The target is an acyl-CoA thioesterase from Sphingomonadales: MKERTVPTIAEETGRAVVHPWLCDAMGHLATQHYMRFYDDAFFHLFAKLGPVVVETAERRVGWADVRHEVLYLQELQAGDLVVLRSAVVKIGRSSLTHRTYISRVSDNVVCSTLESTTVRFDLEARRSIEIEPQIRESAHALLIA

The starting design is a minibinder of 69 residues: SERAEYRVDTEDEDGNPVIVMVYVEVLEDRGDEVTGRVLNYYEEAGDPDNYDDEDYFEINEIITIKLRR

Computed backbone of the complex, before any changes:
Amino acid sequence: MKERTVPTIAEETGRAVVHPWLCDAMGHLATQHYMRFYDDAFFHLFAKLGPVVVETAERRVGWADVRHEVLYLQELQAGDLVVLRSAVVKIGRSSLTHRTYISRVSDNVVCSTLESTTVRFDLEARRSIEIEPQIRESAHALLIA
Amino acid sequence: SERAEYRVDTEDEDGNPVIVMVYVEVLEDRGDEVTGRVLNYYEEAGDPDNYDDEDYFEINEIITIKLRR
Repeated sequence: MKERTVPTIAEETGRAVVHPWLCDAMGHLATQHYMRFYDDAFFHLFAKLGPVVVETAERRVGWADVRHEVLYLQELQAGDLVVLRSAVVKIGRSSLTHRTYISRVSDNVVCSTLESTTVRFDLEARRSIEIEPQIRESAHALLIA
Repeated sequence: SERAEYRVDTEDEDGNPVIVMVYVEVLEDRGDEVTGRVLNYYEEAGDPDNYDDEDYFEINEIITIKLRR
């Protein structure tokens, strides 16, 4: 049941409203719109680690997504308010695995989670590179322990 | 609690020597060895395009690391 408990270290990375126009024919938040919330949370989380894109005369460095795993635990309905909280799960040589929890504000129930792996990426050479030491240090502060 | 990263010499599943960087919560420091709780790890010289490390440790496992001179 670890997926249903938000770690204390997790920080708020977003808030959203489940508007009626985001819902499918069953009256629930449509799957495609979960990714909008998660994508916004990604930028808030990664901004805490350092500049998301770094550009020098020789390099343009960013992040490239490798894998997402989404759990849908309880439906969200029109009028629901959600908060997103994120933490770091694993810090590899070039990769970072992070987890974001969508909680319903009314009862604090975790309705969905994303576990995602992204890699530090040379945008011009199009290959993975080692995570910079200062980013690794910042990620340690958000690591689930 | 003190946290630190150590180089650990070990073997992959094929018996090849590898160096693993291990991030621990330090429980005991005896100078020539450290006992700590594993928080994270990765292969030092791994292929940057290999995103799945072998399972060298379990997270929260207690290990003792002998410090190299």

The site centres on the target's K90 to S95 stretch, flanked by V66 and V119, the segment around S128, and a helix carrying R136 and H140. From the binder's strands, Y23 rests against target H140 and L143, L39 against A145, and Y42 against G92, R93 and R136, while N40 hydrogen-bonds to the backbone of I91. A binder loop, running through G46, P48, D49, Y51 and D53, covers the rest. All structures and outcomes here are computational predictions, scored where the two chains meet, and none is measured.

Each candidate is compared with the parent sequence, the best design up to that point. With E5Y/Y51F, the modelled interface deteriorates sharply, and no reliable bound arrangement emerges. Binder E5 only grazes target R136 and H140, whereas Y51 lies on V66 and V119 and hydrogen-bonds to S128. Phenylalanine lacks the hydroxyl for that bond, but either replacement could be responsible.

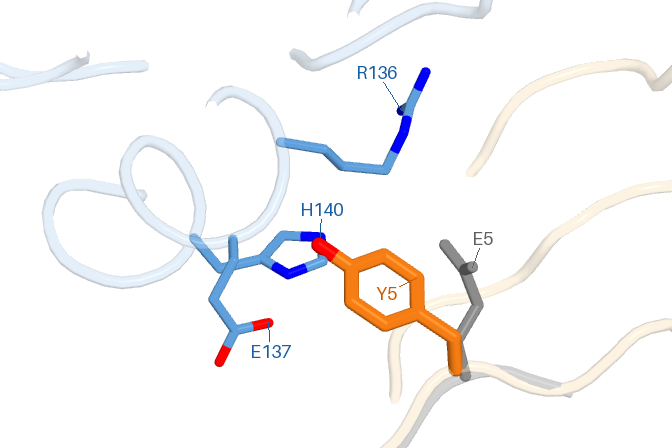
E5Y laid onto the parent's pose near target R136, E137 and H140, with the old side chain gray, the new one orange and target residues blue. Only one of the repeated predictions is pictured each time, with dashes for its possible hydrogen bonds; the description keeps to bonds found in a majority of the models.

Y42T/E43K is far inferior by the score and cannot be placed with confidence. Threonine is probably too short to cover target G92, R93 and R136 as the tyrosine ring does. The lysine also puts a positive charge where E43 skims target R93.

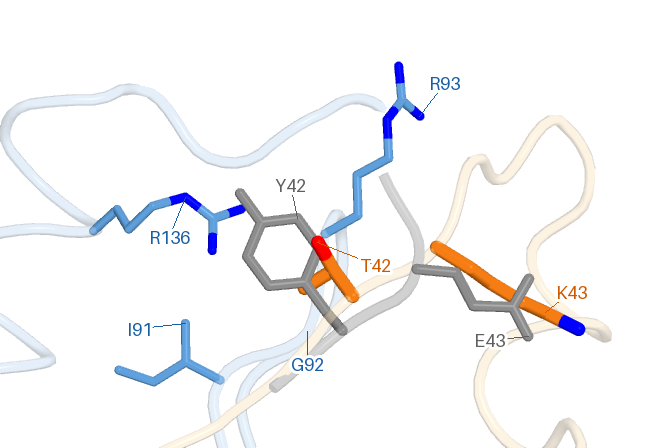
Y42T/E43K beside target I91, G92, R93 and R136.

The candidate R37A/N40D makes the modelled interaction much weaker, leaving its position uncertain. Binder R37 hardly reaches target A145, but N40 both packs against I91 and bonds to its backbone. Aspartate has asparagine's shape without its hydrogen-bond donor, which may be what this spot requires.

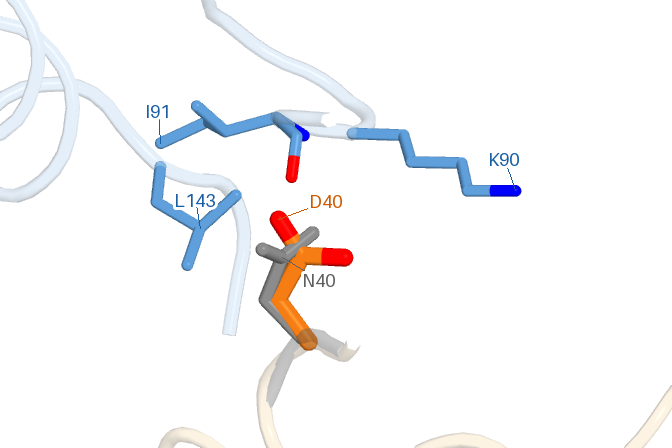
N40D superimposed on the parent's pose, with target K90, I91 and L143.

With D52E/L67V, the modelled interface improves, and this candidate becomes the parent sequence. Neither position holds a steady contact before or after, although binder Y51 now also packs against target S95. A small adjustment of the loop is conceivable, but the contacts do not reveal which replacement helps or how.

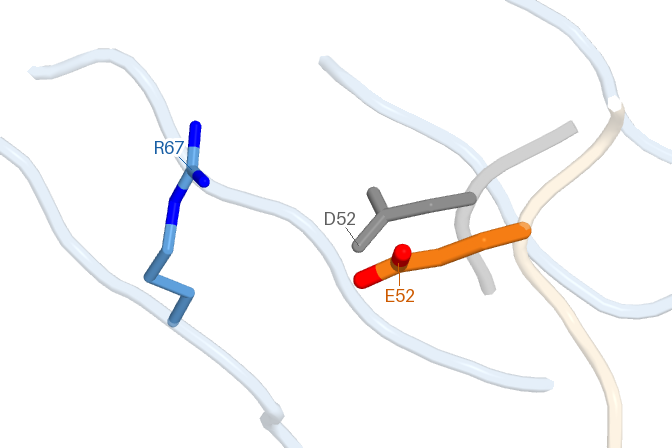
D52E near target R67.

N40K/D53V comes out far inferior by the score, without a dependable pose. It replaces both the amide that bonds to target I91 and the carboxylate that forms a salt bridge with target K90. Valine cannot pair with that charge, and a new lysine nearby may be repelled.

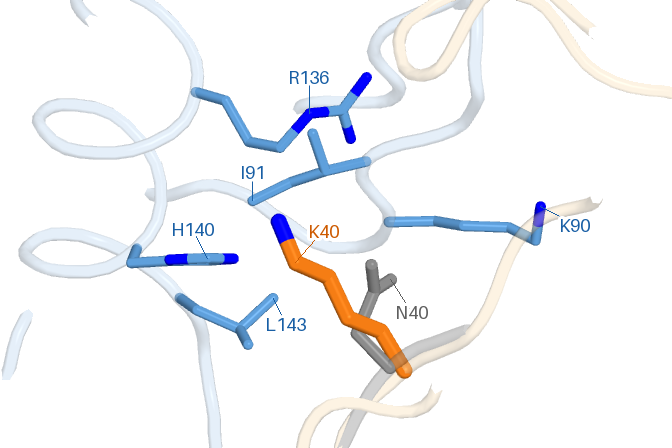
N40K overlaid on the parent's pose among target K90, I91, R136, H140 and L143.

The modelled interaction gets much weaker with N40S/V67L. Serine loses the bond to target I91 and only brushes I91, H140 and L143, suggesting that it is too short. Binder position 67, back to leucine, still makes no steady contact, and Y51 loses its packing on target S95.

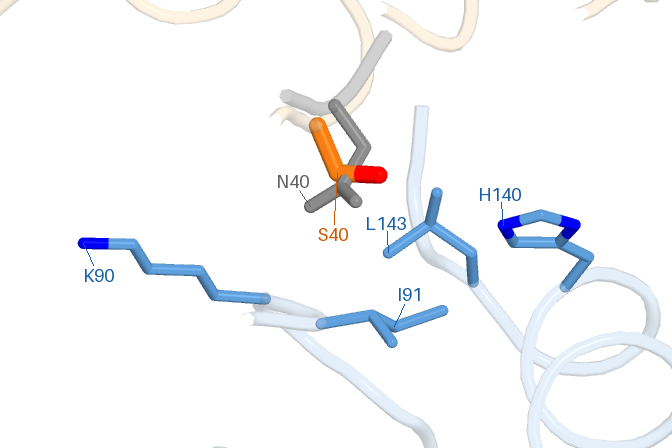
N40S with target K90, I91, H140 and L143.

D47N/P48F causes the modelled interface to deteriorate severely. Position 47 gives up a faint contact with target R93. The phenylalanine packs on target R93, I129 and E130, but the backbone bond at position 48 moves from S94 to S128. Binder Y41 gains a backbone bond to target K90, while D49 loses both bonds to S128 and Y51 leaves S95. The new packing seems to come at the cost of the loop's fit.

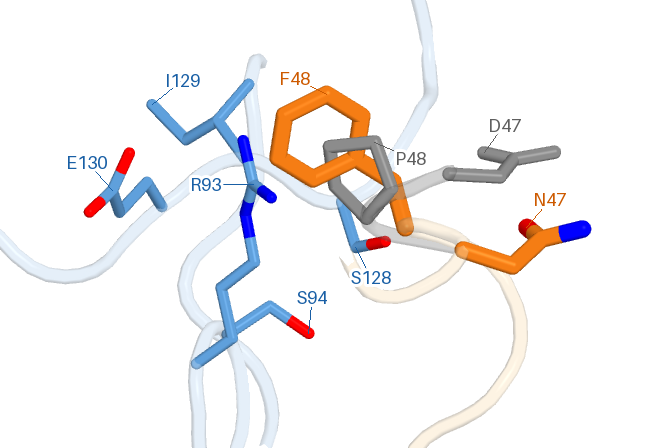
D47N/P48F alongside target R93, S94, S128, I129 and E130.

By the score, Y23N/Y42F is greatly inferior, and the binder finds no convincing placement. Asparagine offers much less surface to target H140 and L143 than tyrosine does. Position 42 keeps its ring and loses only a hydroxyl, though this pair cannot show that the subtler change is harmless.

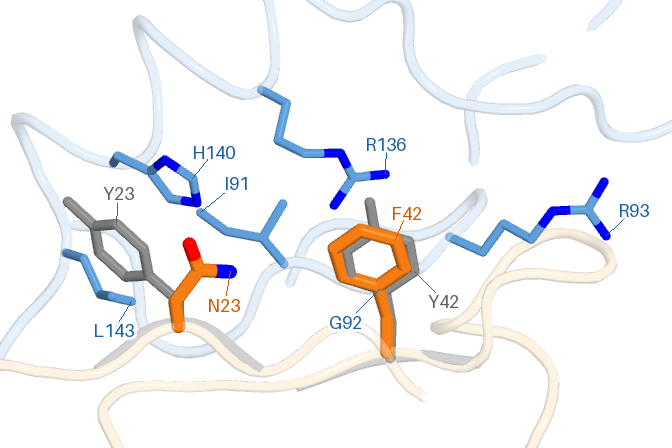
Y23N/Y42F laid onto the parent's pose, with target G92, R93, R136, H140 and L143.

For Y23L/E44M, the modelled interaction is also far weaker and the pose unresolved. Leucine is hydrophobic but lacks a flat ring to lay against target H140 and L143. Binder E44 bonds to target R93 through its backbone, which methionine could in principle still do, but the negative charge near that arginine disappears.

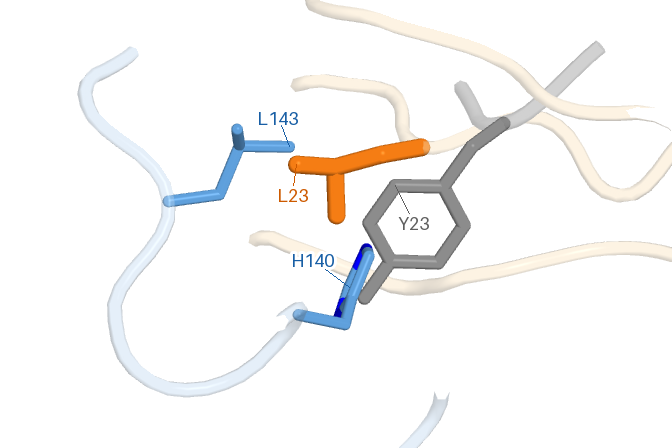
Y23L next to target H140 and L143.

Under E5Y/P48D, the modelled interface deteriorates greatly. Locally it looks attractive: Y5 packs on target R136 and H140 and hydrogen-bonds to H140, while D48 forms salt bridges with R93 and R127 and backbone bonds with S94 and S128. However, position 48 no longer packs on target I129, binder D49 bonds differently to S128, and Y51 comes away from S95 and V119. Proline's rigidity may be worth more than the added charge pairs.

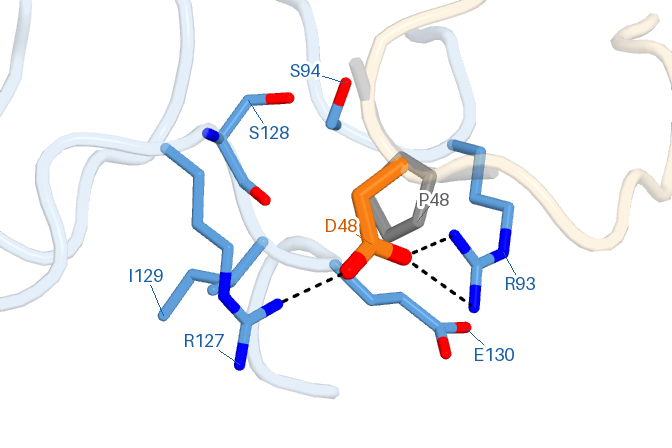
P48D among target R93, S94, R127, S128, I129 and E130.

N40W/E43W proves far inferior by the score, with no trustworthy pose. Tryptophan is probably too bulky for the place where asparagine meets the backbone of target I91. The second tryptophan removes an acidic side chain from the edge of target R93.

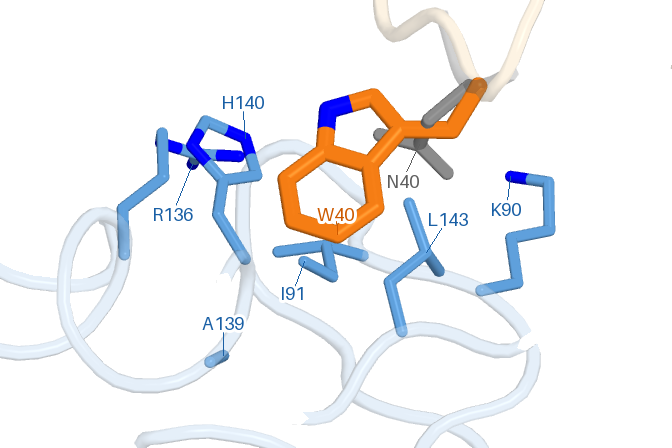
N40W superimposed on the parent's pose near target K90, I91, R136, H140 and L143.

The modelled interaction gets stronger with R3K/G46K, which is carried forward as the parent sequence. Position 3 loses its marginal contact with target H140 and A145, and K46 keeps glycine's backbone bond to R93. The gains lie elsewhere: binder Y41 makes a backbone bond to target K90, and D53 now packs against that lysine as well as pairing with its charge. Replacing a flexible glycine may steady the loop, but neither replacement is tested alone.

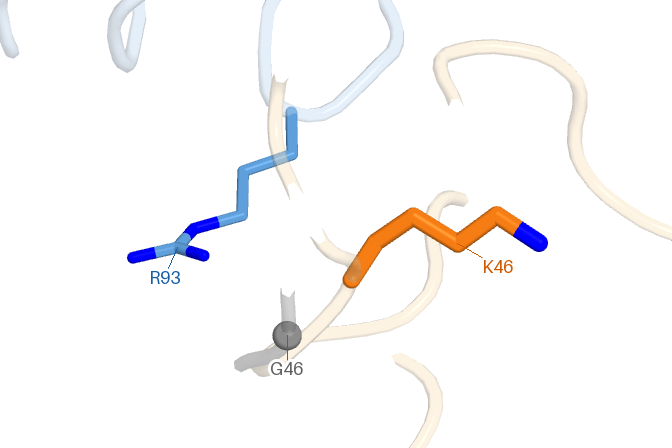
G46K beside target R93.

R37A/A45E is inferior by the score, though not drastically. Position 37 loses its light touch on target A145, and the glutamate, like the alanine before it, only skims R93 and forms no salt bridge. Binder D53 also stops packing on target K90. Since this candidate keeps a pose with R37A, suspicion for the earlier R37A/N40D result falls more on N40D.

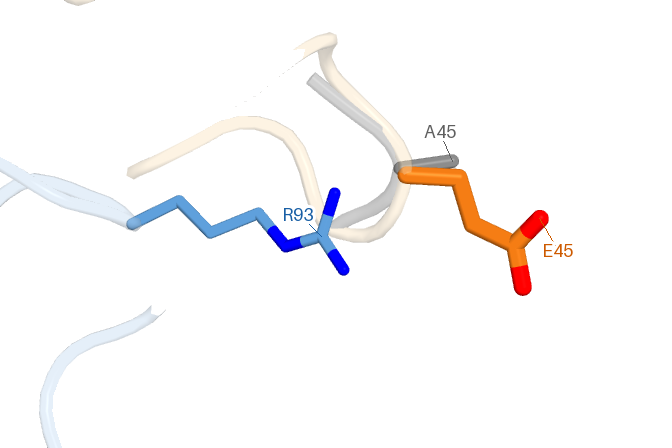
A45E beside target R93.

With Y23G/D49N, the modelled interface deteriorates so much that no pose is credible. Glycine leaves no side chain to cover target H140 and L143. Binder D49 bonds to both the side chain and backbone of target S128, and turning one of its accepting oxygens into an amide donor could upset that arrangement.

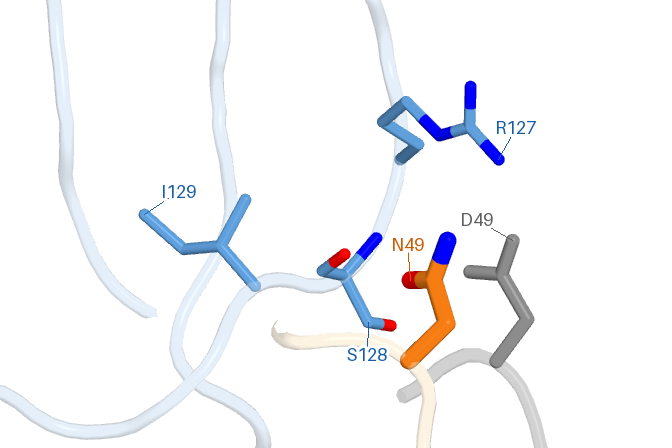
D49N overlaid on the parent's pose, with target R127, S128 and I129.

Y42R/D53E leaves the modelled interaction considerably weaker. The arginine still packs on target G92, R93 and R136, but its charge sits close to that of R136, so repulsion is likely. The longer E53 keeps the salt bridge with target K90 while losing the packing, a contact that binder Y41 now picks up.

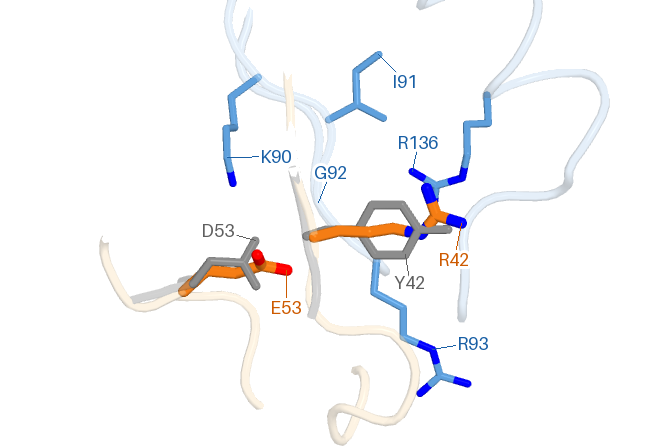
Y42R/D53E with target K90, I91, G92, R93 and R136.

The pair P48D/Y51F is markedly inferior by the score. This time D48 makes no salt bridges, keeping the backbone bond to target S94 but losing proline's packing on S128 and I129. F51 stays on target V66, T117 and V119 but leaves S95. Binder K46 loses its bond to target R93, D49 its bond to the S128 backbone, and D53 its packing on K90. Losses this widespread suggest that the loop sits differently as a whole.

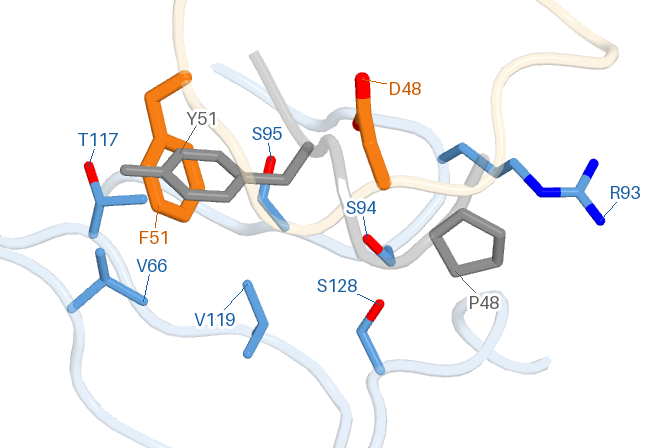
P48D/Y51F among target V66, S94, S95, T117, V119 and S128.

E5S/L39V makes the modelled interface deteriorate substantially. Serine drops E5's slight contacts, while valine touches target L143 in addition to A145. Binder N40 gains packing on target H140 and Y51 a backbone bond to S95, but Y23 loses L143 and D53 no longer packs on K90. This mixed exchange does not clearly explain so large a decline.

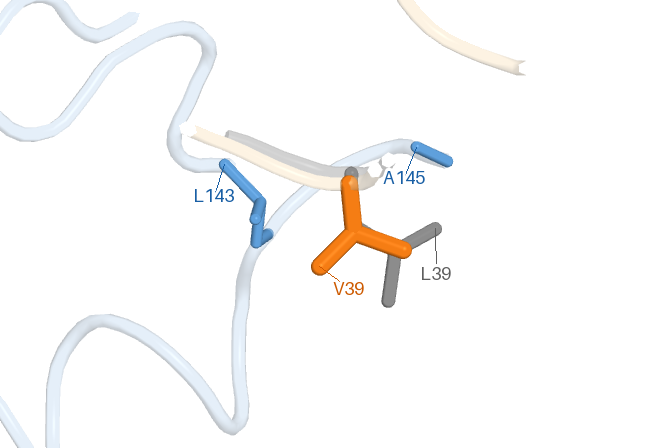
L39V near target L143 and A145.

With R37L/N40D, the modelled interaction becomes far weaker and the placement unreliable. Binder R37 is again only a marginal contact with target A145. The result repeats that of R37A/N40D, consistent with a need for asparagine's amide at the backbone of target I91.

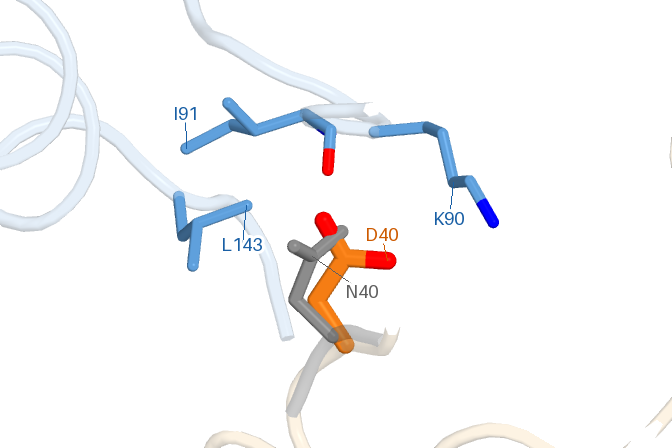
N40D laid onto the parent's pose beside target K90, I91 and L143.

The best design overall carries R3K/G46K/D52E/L67V. It is far superior to the start by the score, and its interface is predicted with confidence.

Its sequence is: SEKAEYRVDTEDEDGNPVIVMVYVEVLEDRGDEVTGRVLNYYEEAKDPDNYEDEDYFEINEIITIKVRR

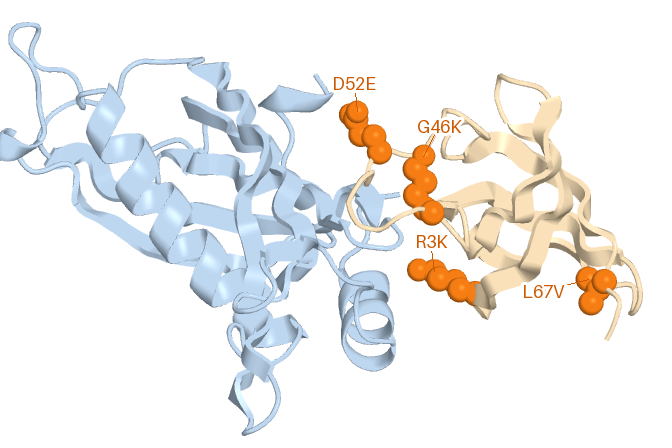
The final complex, with the target pale blue, the binder pale orange and the side chains that differ from the start as orange spheres.

Because replacements always come in pairs, the preferences at single positions are inferences. On the binder's strands, the predictions favor tyrosine at 23 against target H140 and L143, leucine at 39 against A145, a compact asparagine at 40 bonding to the I91 backbone, and tyrosine at 42 across G92, R93 and R136. In the loop, they favor a rigid proline at 48, aspartate at 49 to hold target S128, tyrosine at 51 over V66, S95, T117 and V119, and aspartate at 53 against K90. Backbone bonds from binder positions 41, 44, 46 and 48 to target K90, R93 and S94 complete the fit.

The predictions argue against trimming these tyrosines, changing the size or charge of N40, placing a positive charge beside target R136, and trading P48 for extra contacts that unsettle its neighbours. They favor leaving the contacting side chains intact and varying positions whose side chains lie at the margins of the interface or outside it, although such changes do not always help.